The target was 50S ribosomal protein L30e from Candidatus Thermoplasmatota, with this sequence: MEEQELLRELRRAAESGRITIGLRTTRKALKRGELRLIIAASNCPDEELISKEEIEGVKVIRVSRRNTDLGAFIGKPFPVSVVGIVDPGNSKILQVAGVS

The starting antibody Fv, numbered sequentially along its heavy chain (HC) and light chain (LC), was: VH: EVQLVESGAEVKKPGASVKVSCKASGYTGIELAFHWVRQAPGQRLEWMGWISTVTGIIKYSQKFQDRVTITRDTSASTAYMELSSLRSEDTAIYYCARQVASSSGGYTTGDEVRMEYWGQGTLVTVSS VL: QSALTQPASVSGSPGQSITISCTGTSSNIGYDDYVSWFQQHPGKAPKLMLYDVSKRSSGVSSRFSGSKSGNTASLTISGLQAEDEADYYCSSEDEDARYVFGGGTKLTVL

This is the structural model for those sequences.
């Protein structure tokens, strides 16, 4: 239930804000201090993202959706293992995720 | 009109500190960071550090990390760089530069991160 | 750390093409595609010309192009004009989000 709202707001952030897609791009943005939130698919291959609720001060939410489902959910024709939120745009994703 | 306006030129003695300000205005896109870059007379550009406008996280150059402090005032859209224990070799023009990104307007999340806007530079002269 | 390596100077005649090289390491130029080129005229702040190796900043002529192979990036200026005479700096980001500039190249148009 909470997860479904998060994923709905993620789609809005992708459309009206700025997100990172994929592990390499997301980890680069993390090192630049650009991320407000990280969302990982259930089958994300990165061990740190799977096991931790926070990395370098950024909250990590692992969803039950696999990378193919996460990709489809954000309107991409390819699997997406991880997404980073830079600018939530018109979405409430940070509020729903409990990020202040 | 996008502007980065730096504080005025400074003359300092060795051992003193200097604090340069950089006020940003006019940009309506996605701002990511303020960078500080210096240039001694006739020399190359040297990166000193950045402060994220997204998270407030700071990264310093290894060369300067013991003497530089970068801060910001979010309410005034202003970044600051303070360099301590000044030496004659610190005589340089100190630039701020604004790291920005393209609006995603949907999915456009590739890099497109760049130092697009620069201040006019602040001359700091260190002499006895 | 160490500056990216650029030639100290390059010259060309009006209408010709020139290329400026920028060599780093696998941890900066070779790490990803964060490579920028800046033009600096005397007494002026740097102006961003290219970013992401080959993308032109707004208002920059298509005479400016960029490429990268391994640890070396290149700026090519075709159809040289007098106003192209300036200093040129490359920059890159390393794997720890630290930045580095090249030593600079003075371009002379003869």
């Amino acid at each position: 239930m909470e997860e479904q709202e998060l994923l709905r707001e993620l789609r809005r952030a992708a459309e009206s804000g700025r997100i990172t897609i994929g592990l390499r791009t997301t980890r680069k943005a993390l090192k630049r201090g650009e991320l407000r939130l990280i969302i990982a698919a259930s089958n994300c291959p990165d061990e740190e993202l799977i096991s931790k609720e926070e990395i370098e001060g950024v909250k990590v939410i692992r969803v039950s959706r696999r990378n193919t489902d996460l990709g489809a959910f954000i309107g991409k024709p390819f699997p997406v293992s991880v997404v980073g939120i830079v600018d939530p745009g018109n979405s409430k994703i940070l509020q729903v995720a409990g990020v202040s | 009109e996008v502007q980065l306006v730096e504080s005025g030129a400074e003359v300092k003695k060795p051992g003193a500190s200097v604090k340069v300000s950089c006020k940003a205005s006019g940009y309506t896109g996605i701002e990511l960071a303020f960078h500080w870059v210096r240039q001694a007379p006739g020399q190359r550009l040297e990166w000193m550090g950045w402060i994220s406008t997204v998270t407030g996280i700071i990264k310093y150059s290894q060369k300067f990390q013991d003497r530089v402090t970068i801060t910001r005032d979010t309410s005034a859209s202003t970044a600051y760089m303070e360099l301590s224990s000044l030496r004659s070799e610190d005589t340089a023009i100190y630039y701020c530069a604004r790291q920005v990104a393209s609006s995603s307007g949907g999915y456009t999340t590739g890099d497109e991160v760049r130092m697009e806007y620069w201040g006019q530079g602040t001359l700091v002269t260190v002499s006895s | 750390q160490s500056a990216l390596t650029q030639p100290a100077s390059v010259s060309g005649s009006p209408g010709q093409s020139i290329t400026i090289s920028c060599t780093g390491t696998s941890s900066n130029i070779g790490y990803d595609d964060y490579v920028s080129w800046f033009q600096q005229h005397p007494g002026k702040a740097p102006k961003l010309m290219l970013y992401d190796v080959s993308k032109r900043s707004s208002g920059v002529s298509s005479r400016f192009s960029g490429s990268k192979s391994g640890n070396t990036a290149s700026l090519t200026i075709s159809g040289l004009q007098a106003e192209d005479e300036a200093d040129y700096y490359c920059s890159s980001e390393d794997e720890d989000a630290r930045y580095v500039f090249g030593g600079g190249t003075k371009l002379t148009v003869l």

All structures and effects on binding were predicted by computer, and none was measured.

We began with HC D111->A, and binding after this change was predicted to be weaker. D111, in CDR-H3, formed a hydrogen bond to target R18, but it did so through its backbone, and alanine made the same bond. The change removed a negative charge while leaving that contact intact, so the contacts did not explain the loss. The starting sequence remained our working design.

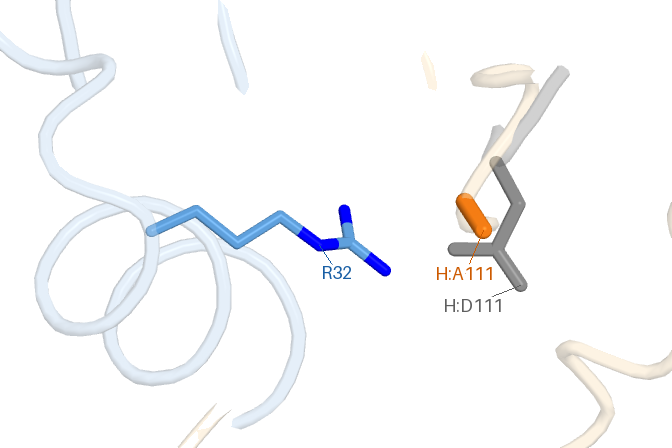
HC D111->A is shown near target R32, with the old side chain in gray, the new one in orange and the target in blue. Only one of the repeated predictions is pictured each time, with dashes for its possible hydrogen bonds; a bond that most other predictions lack is treated as absent in the text.

In the second step, HC G105->P, the predicted effect on affinity was severely detrimental. This CDR-H3 glycine only grazed target E15, and with proline there the complex could no longer be modelled reliably. Glycine allows backbone angles that proline forbids, and proline also lacks an amide hydrogen, so the change may have disturbed the shape of the loop. We kept the glycine.

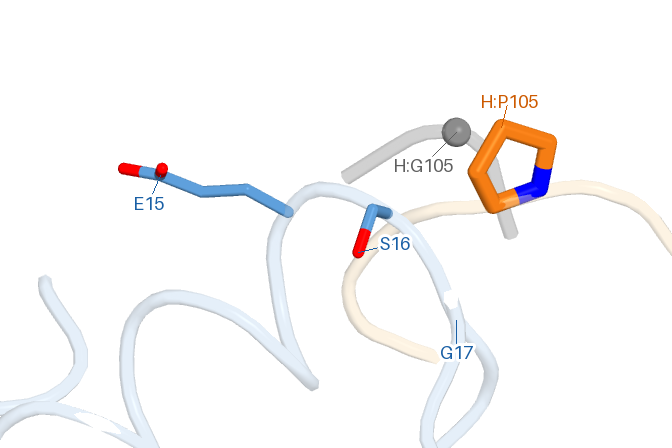
HC G105->P is shown with target E15, S16 and G17.

In the HC I57->Y + HC G105->A + LC D94->W variant, the modelled interaction with the target was greatly weakened. HC I57, in CDR-H2, had rested against target G33, HC G105 had brushed target E15, and LC D94, in CDR-L3, had no lasting contact. The variant had no dependable pose to inspect. All three replacements added bulk, and alanine again took away the freedom of glycine, but we could not tell which mattered. None was carried forward.

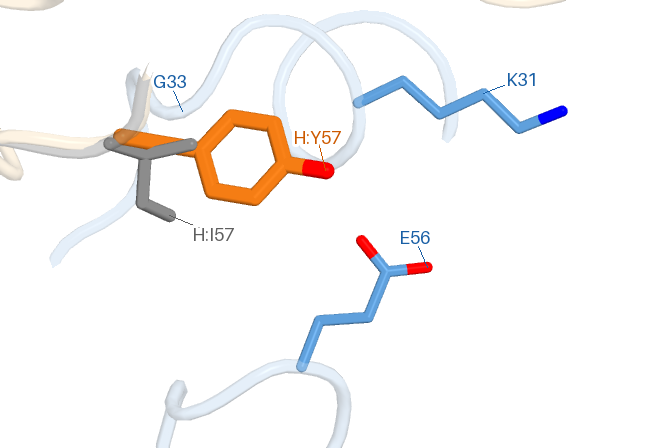
HC I57->Y, with the variant laid onto the earlier pose, is shown beside target K31, G33 and E56.

Next, the HC L32->K + HC W50->D + HC T108->E form was predicted to grip the target far less tightly. HC L32, in CDR-H1, had lain against target E34, and HC W50, in CDR-H2, against target R32, while HC T108, in CDR-H3, made no persistent contact. On paper, the lysine and aspartate offered charges complementary to those neighbors, yet no convincing complex emerged. Giving up two hydrophobic side chains may have cost more than the charges could repay, although the glutamate could also have been responsible. The working design stood.

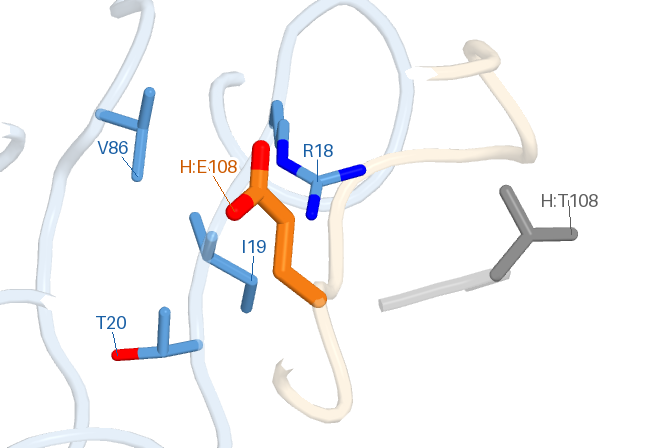
HC T108->E, with the variant laid onto the earlier pose, is shown among target R18, I19, T20 and V86.

The fifth step was HC T108->Y alone, and computed binding after it was much weaker. The threonine had no stable partner on the target, so there was no obvious contact to lose, but the tyrosine variant could not be placed with any certainty. Perhaps the large ring was hard to accommodate with the surrounding loops as they then were. We set it aside.

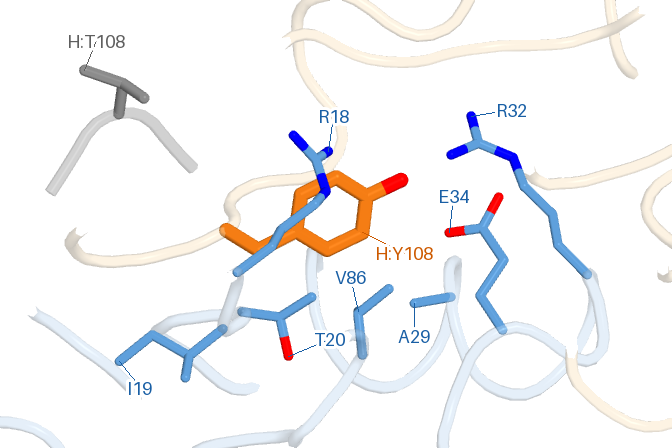
HC T108->Y, with the variant laid onto the earlier pose, is shown with target R18, I19, T20, E34 and V86.

For HC T55->N, in CDR-H2, the expected effect on affinity was detrimental. Threonine had both touched target G33 and hydrogen-bonded to its backbone. Asparagine still touched G33, but its hydrogen bond went to the backbone of target L35. The neighbors rearranged too: HC W50 reached target G33, HC V54 reached target L35, and HC I57 moved from target G33 to E56. Farther away, HC S104 lost its packing against target R18. In this setting the exchange apparently lost more than it gained, and we retained threonine.

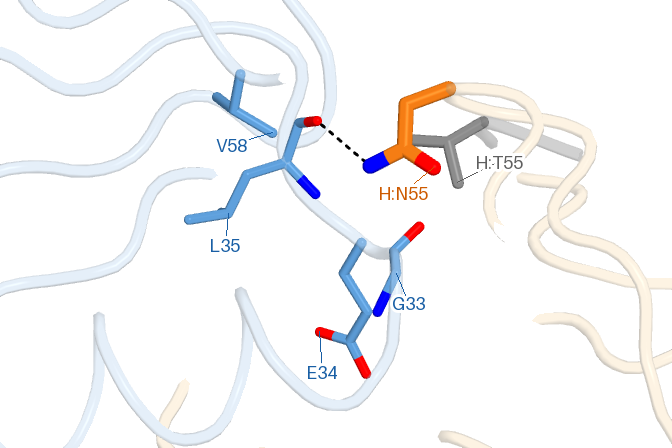
HC T55->N is shown with target G33, E34, L35 and V58.

In the HC L32->Y variant, the predicted interaction was sharply weakened. Leucine had sat against target E34, and with tyrosine no trustworthy pose was found. Since this was the only change, we could attribute the loss to position 32. The site may have suited a moderately sized aliphatic side chain better than a long ring with a polar tip. Leucine stayed.

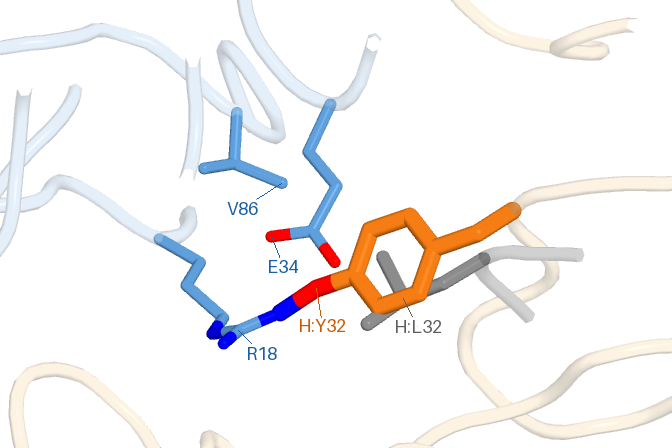
HC L32->Y is shown with target R18, E34 and V86.

At step eight, the HC I57->L form was predicted to grip the target more tightly. Both residues leaned on target G33, which has no side chain and so lets a neighbor approach the backbone closely. Leucine branches one carbon farther out than isoleucine and may have fitted that surface more comfortably, though the unchanged contact gave no direct explanation. This variant became the working design.

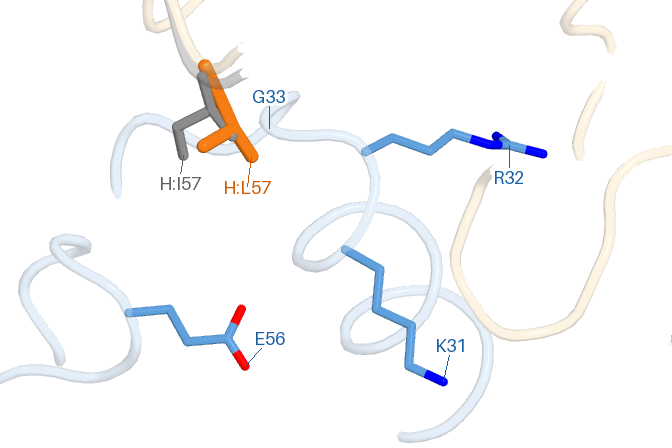
HC I57->L is shown with target K31, R32, G33 and E56.

We then tried HC A101->D + HC S104->H + HC T109->M, all in CDR-H3, and predicted binding was far weaker. Aspartate kept the alanine's contact with target R18 and added a salt bridge to it. Histidine, however, lost both the serine's packing against R18 and its backbone hydrogen bond with target G17. Methionine merely skimmed target T25, where threonine had made no regular contact.

Elsewhere, HC S102 and HC D111 lost their backbone hydrogen bonds to target R18, and D111 lost a salt bridge with target K28. LC D32 gained a salt bridge with target R24, and LC Y34 met target K28. The new charge pairs seemed poor compensation for loosening the loop's backbone hold around R18, and we discarded all three changes.

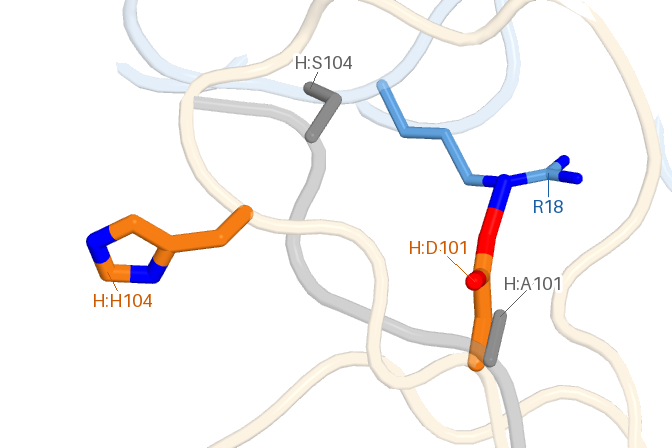
HC S104->H + HC A101->D are shown beside target R18, with the old binder laid onto the new pose.

With HC L32->Q + HC S102->N + LC Y34->F, the computed effect on affinity was strongly detrimental. Beforehand, HC L32 had contacted target E34, the HC S102 backbone had bonded to target R18, and LC Y34, in CDR-L1, had lightly touched target R32. Afterward there was no reliable pose. Lysine, tyrosine and now glutamine at HC position 32 had all accompanied this result, which suggested a preference for leucine, although only tyrosine had been tested alone. We left the working design as it was.

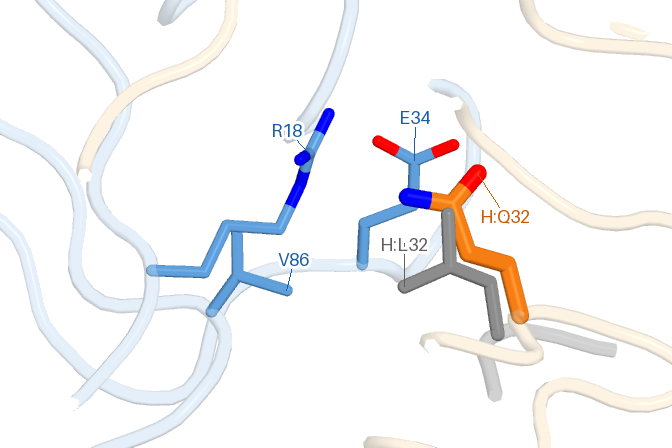
HC L32->Q is shown with target R18, E34 and V86.

In the HC T55->N + HC A101->L + HC T108->Y variant, the interaction was predicted to be strengthened. The pose shifted. Asparagine now hydrogen-bonded to the backbones of both target G33 and L35 while staying against G33, and leucine took over the alanine's contact with target R18. Where threonine 108 had been unengaged, tyrosine nestled against target T20, E34 and V86, hydrogen-bonded to E34, and paired backbone to backbone with target I19.

HC W50, V54 and Y107 also picked up contacts with target G33, L35 and I19, respectively. Meanwhile HC S104 gave up its bond to target G17 and its packing against R18, and HC D111 lost its bond to R18. Notice that the asparagine and the tyrosine had each been unfavorable alone. Here they had leucines at HC positions 57 and 101 for company, and the shifted pose may have made room for them. No single change could claim the gain, and all three entered the working design.

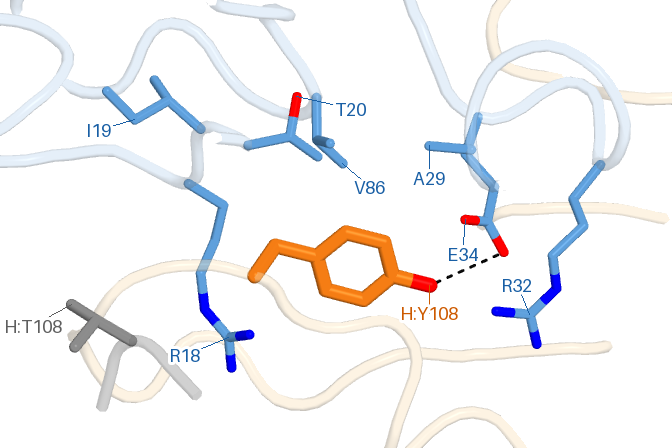
HC T108->Y is shown with target R18, I19, T20, E34 and V86, with the old binder laid onto the new pose.

From there, the HC S103->R + HC S104->G + HC D111->K form gripped the target more tightly in the prediction. Serine 103 had only just reached target R18, whereas the long, positive arginine formed a salt bridge with target D87. Glycine preserved the backbone hydrogen bond that serine 104 was by then making to R18, a job that needs no side chain. At position 111, neither aspartate nor lysine held a steady contact in this pose. The salt bridge was the most visible explanation, but it was never isolated. We carried all three forward.

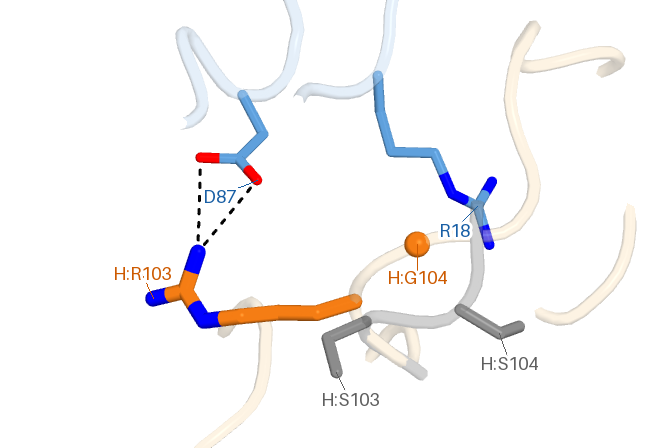
HC S104->G + HC S103->R are shown with target R18 and D87.

Step thirteen was HC N55->L + HC Y107->L + HC Y108->F, after which binding was expected to be weaker. Leucine 55 could not reproduce the asparagine's hydrogen bonds to target G33 and L35, and it left G33 and V58 for target R36. Tyrosine 107 had spanned target I19, I21 and K76 and bonded to the backbone of I74, but leucine retained only I21. Phenylalanine 108 kept the packing and backbone pairing while losing the hydrogen bond to target E34.

In addition, HC S52 let go of target G33 and HC I30 of target R18, while HC L57 gained a contact with target G57. Each change had removed a hydrogen-bonding group that was in use, which plausibly accounted for the decline. We kept none of them.

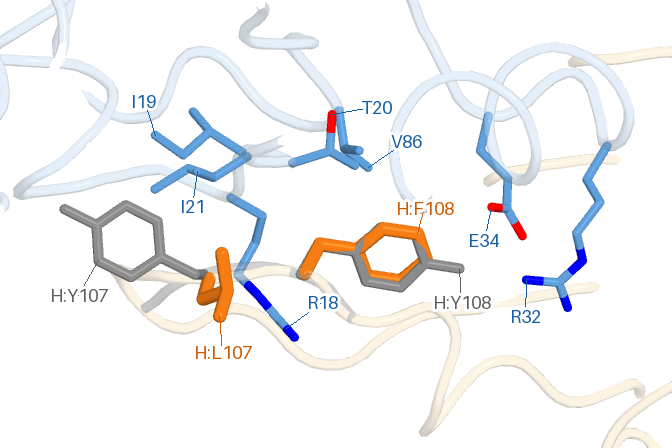
HC Y108->F + HC Y107->L are shown with target I19, T20, I21, E34 and V86.

For HC S52->D + HC L57->K + HC Y108->F, the modelled effect on affinity was heavily detrimental. Serine 52, in CDR-H2, had hydrogen-bonded to the backbone of target G33, leucine 57 had rested on that same glycine, and tyrosine 108 had bonded to target E34. The variant yielded no credible pose. Phenylalanine had been compatible with a pose in the previous step, so suspicion fell on the two charges introduced near G33. An aspartate, in particular, cannot normally donate a hydrogen bond as serine does. The working design was unchanged.

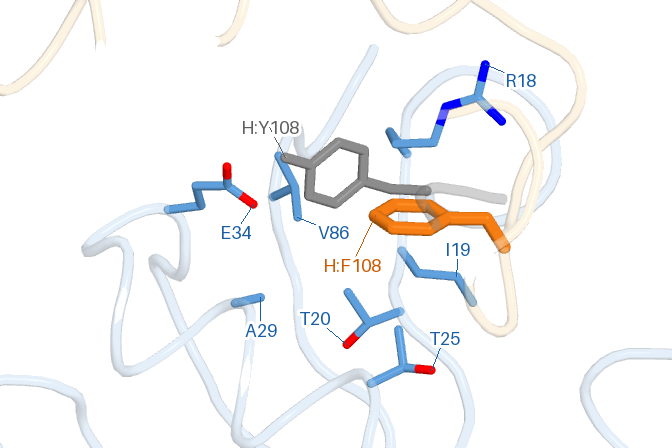
HC Y108->F is shown with target I19, T20, E34 and V86.

In the HC V54->I + HC L101->A + LC Y34->A variant, the computed interaction was greatly weakened. Isoleucine 54 kept the valine's contacts with target E34 and R36 but lost L35. Alanine 101 no longer held target R18 as leucine had, and LC A34 scarcely reached target R32, against which the tyrosine had been lying. Both alanines probably left arginines less well covered, though we could not apportion the loss. These changes were dropped.

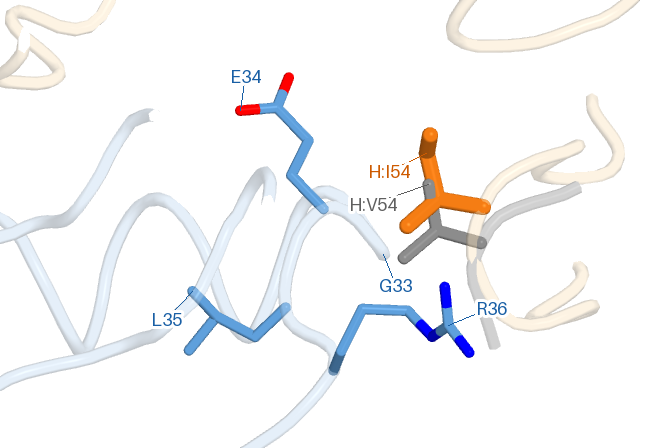
HC V54->I is shown with target G33, E34, L35 and R36.

The best design overall was therefore the one from step twelve, carrying HC T55->N + I57->L + A101->L + S103->R + S104->G + T108->Y + D111->K and an unchanged LC. It had a confidently modelled interface and was predicted to bind far better than the start. Its sequence was: VH: EVQLVESGAEVKKPGASVKVSCKASGYTGIELAFHWVRQAPGQRLEWMGWISTVNGLIKYSQKFQDRVTITRDTSASTAYMELSSLRSEDTAIYYCARQVLSRGGGYYTGKEVRMEYWGQGTLVTVSS VL: QSALTQPASVSGSPGQSITISCTGTSSNIGYDDYVSWFQQHPGKAPKLMLYDVSKRSSGVSSRFSGSKSGNTASLTISGLQAEDEADYYCSSEDEDARYVFGGGTKLTVL

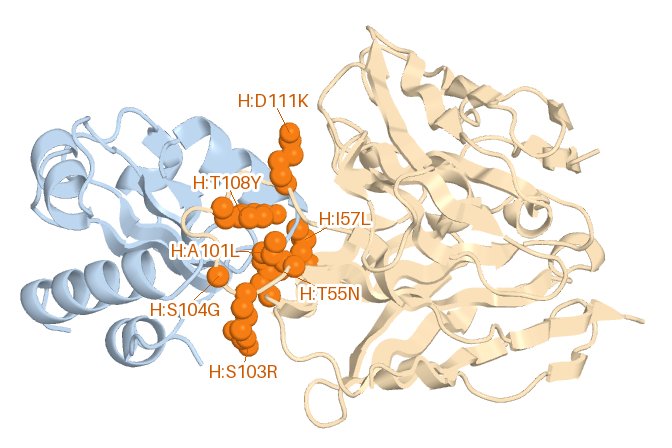
The whole final complex is shown with the target in pale blue, the binder in pale orange and the side chains that differ from the start as orange spheres.

So what did this target want? Along its G33 to R36 stretch, the predictions favored uncharged partners: HC S52 and N55 to hydrogen-bond with the backbone, and aliphatic HC V54 and L57 to lie against it. Around target R18, they favored HC L101 and I30 for packing, backbone hydrogen bonds from HC S102 and G104, and an acidic HC E112, with basic HC R103 reaching target D87. Tyrosines at HC 107 and 108 covered the target's I19 to I21 strand while adding hydrogen bonds. On the basic helix, HC W50 and LC Y34 flanked target R32, and acidic LC D32 and E93 paired with target K28 and R32.

The predictions argued against replacing HC L32 or G105 and, from combined changes only, against putting charges at HC 50, 52 or 57, stripping the interface's hydrogen-bonding groups, or trimming the side chains that covered the arginines. They also favored HC N55 and Y108 only in combination, alongside HC L57 and L101, so a change that fared poorly alone was still worth trying in a new setting.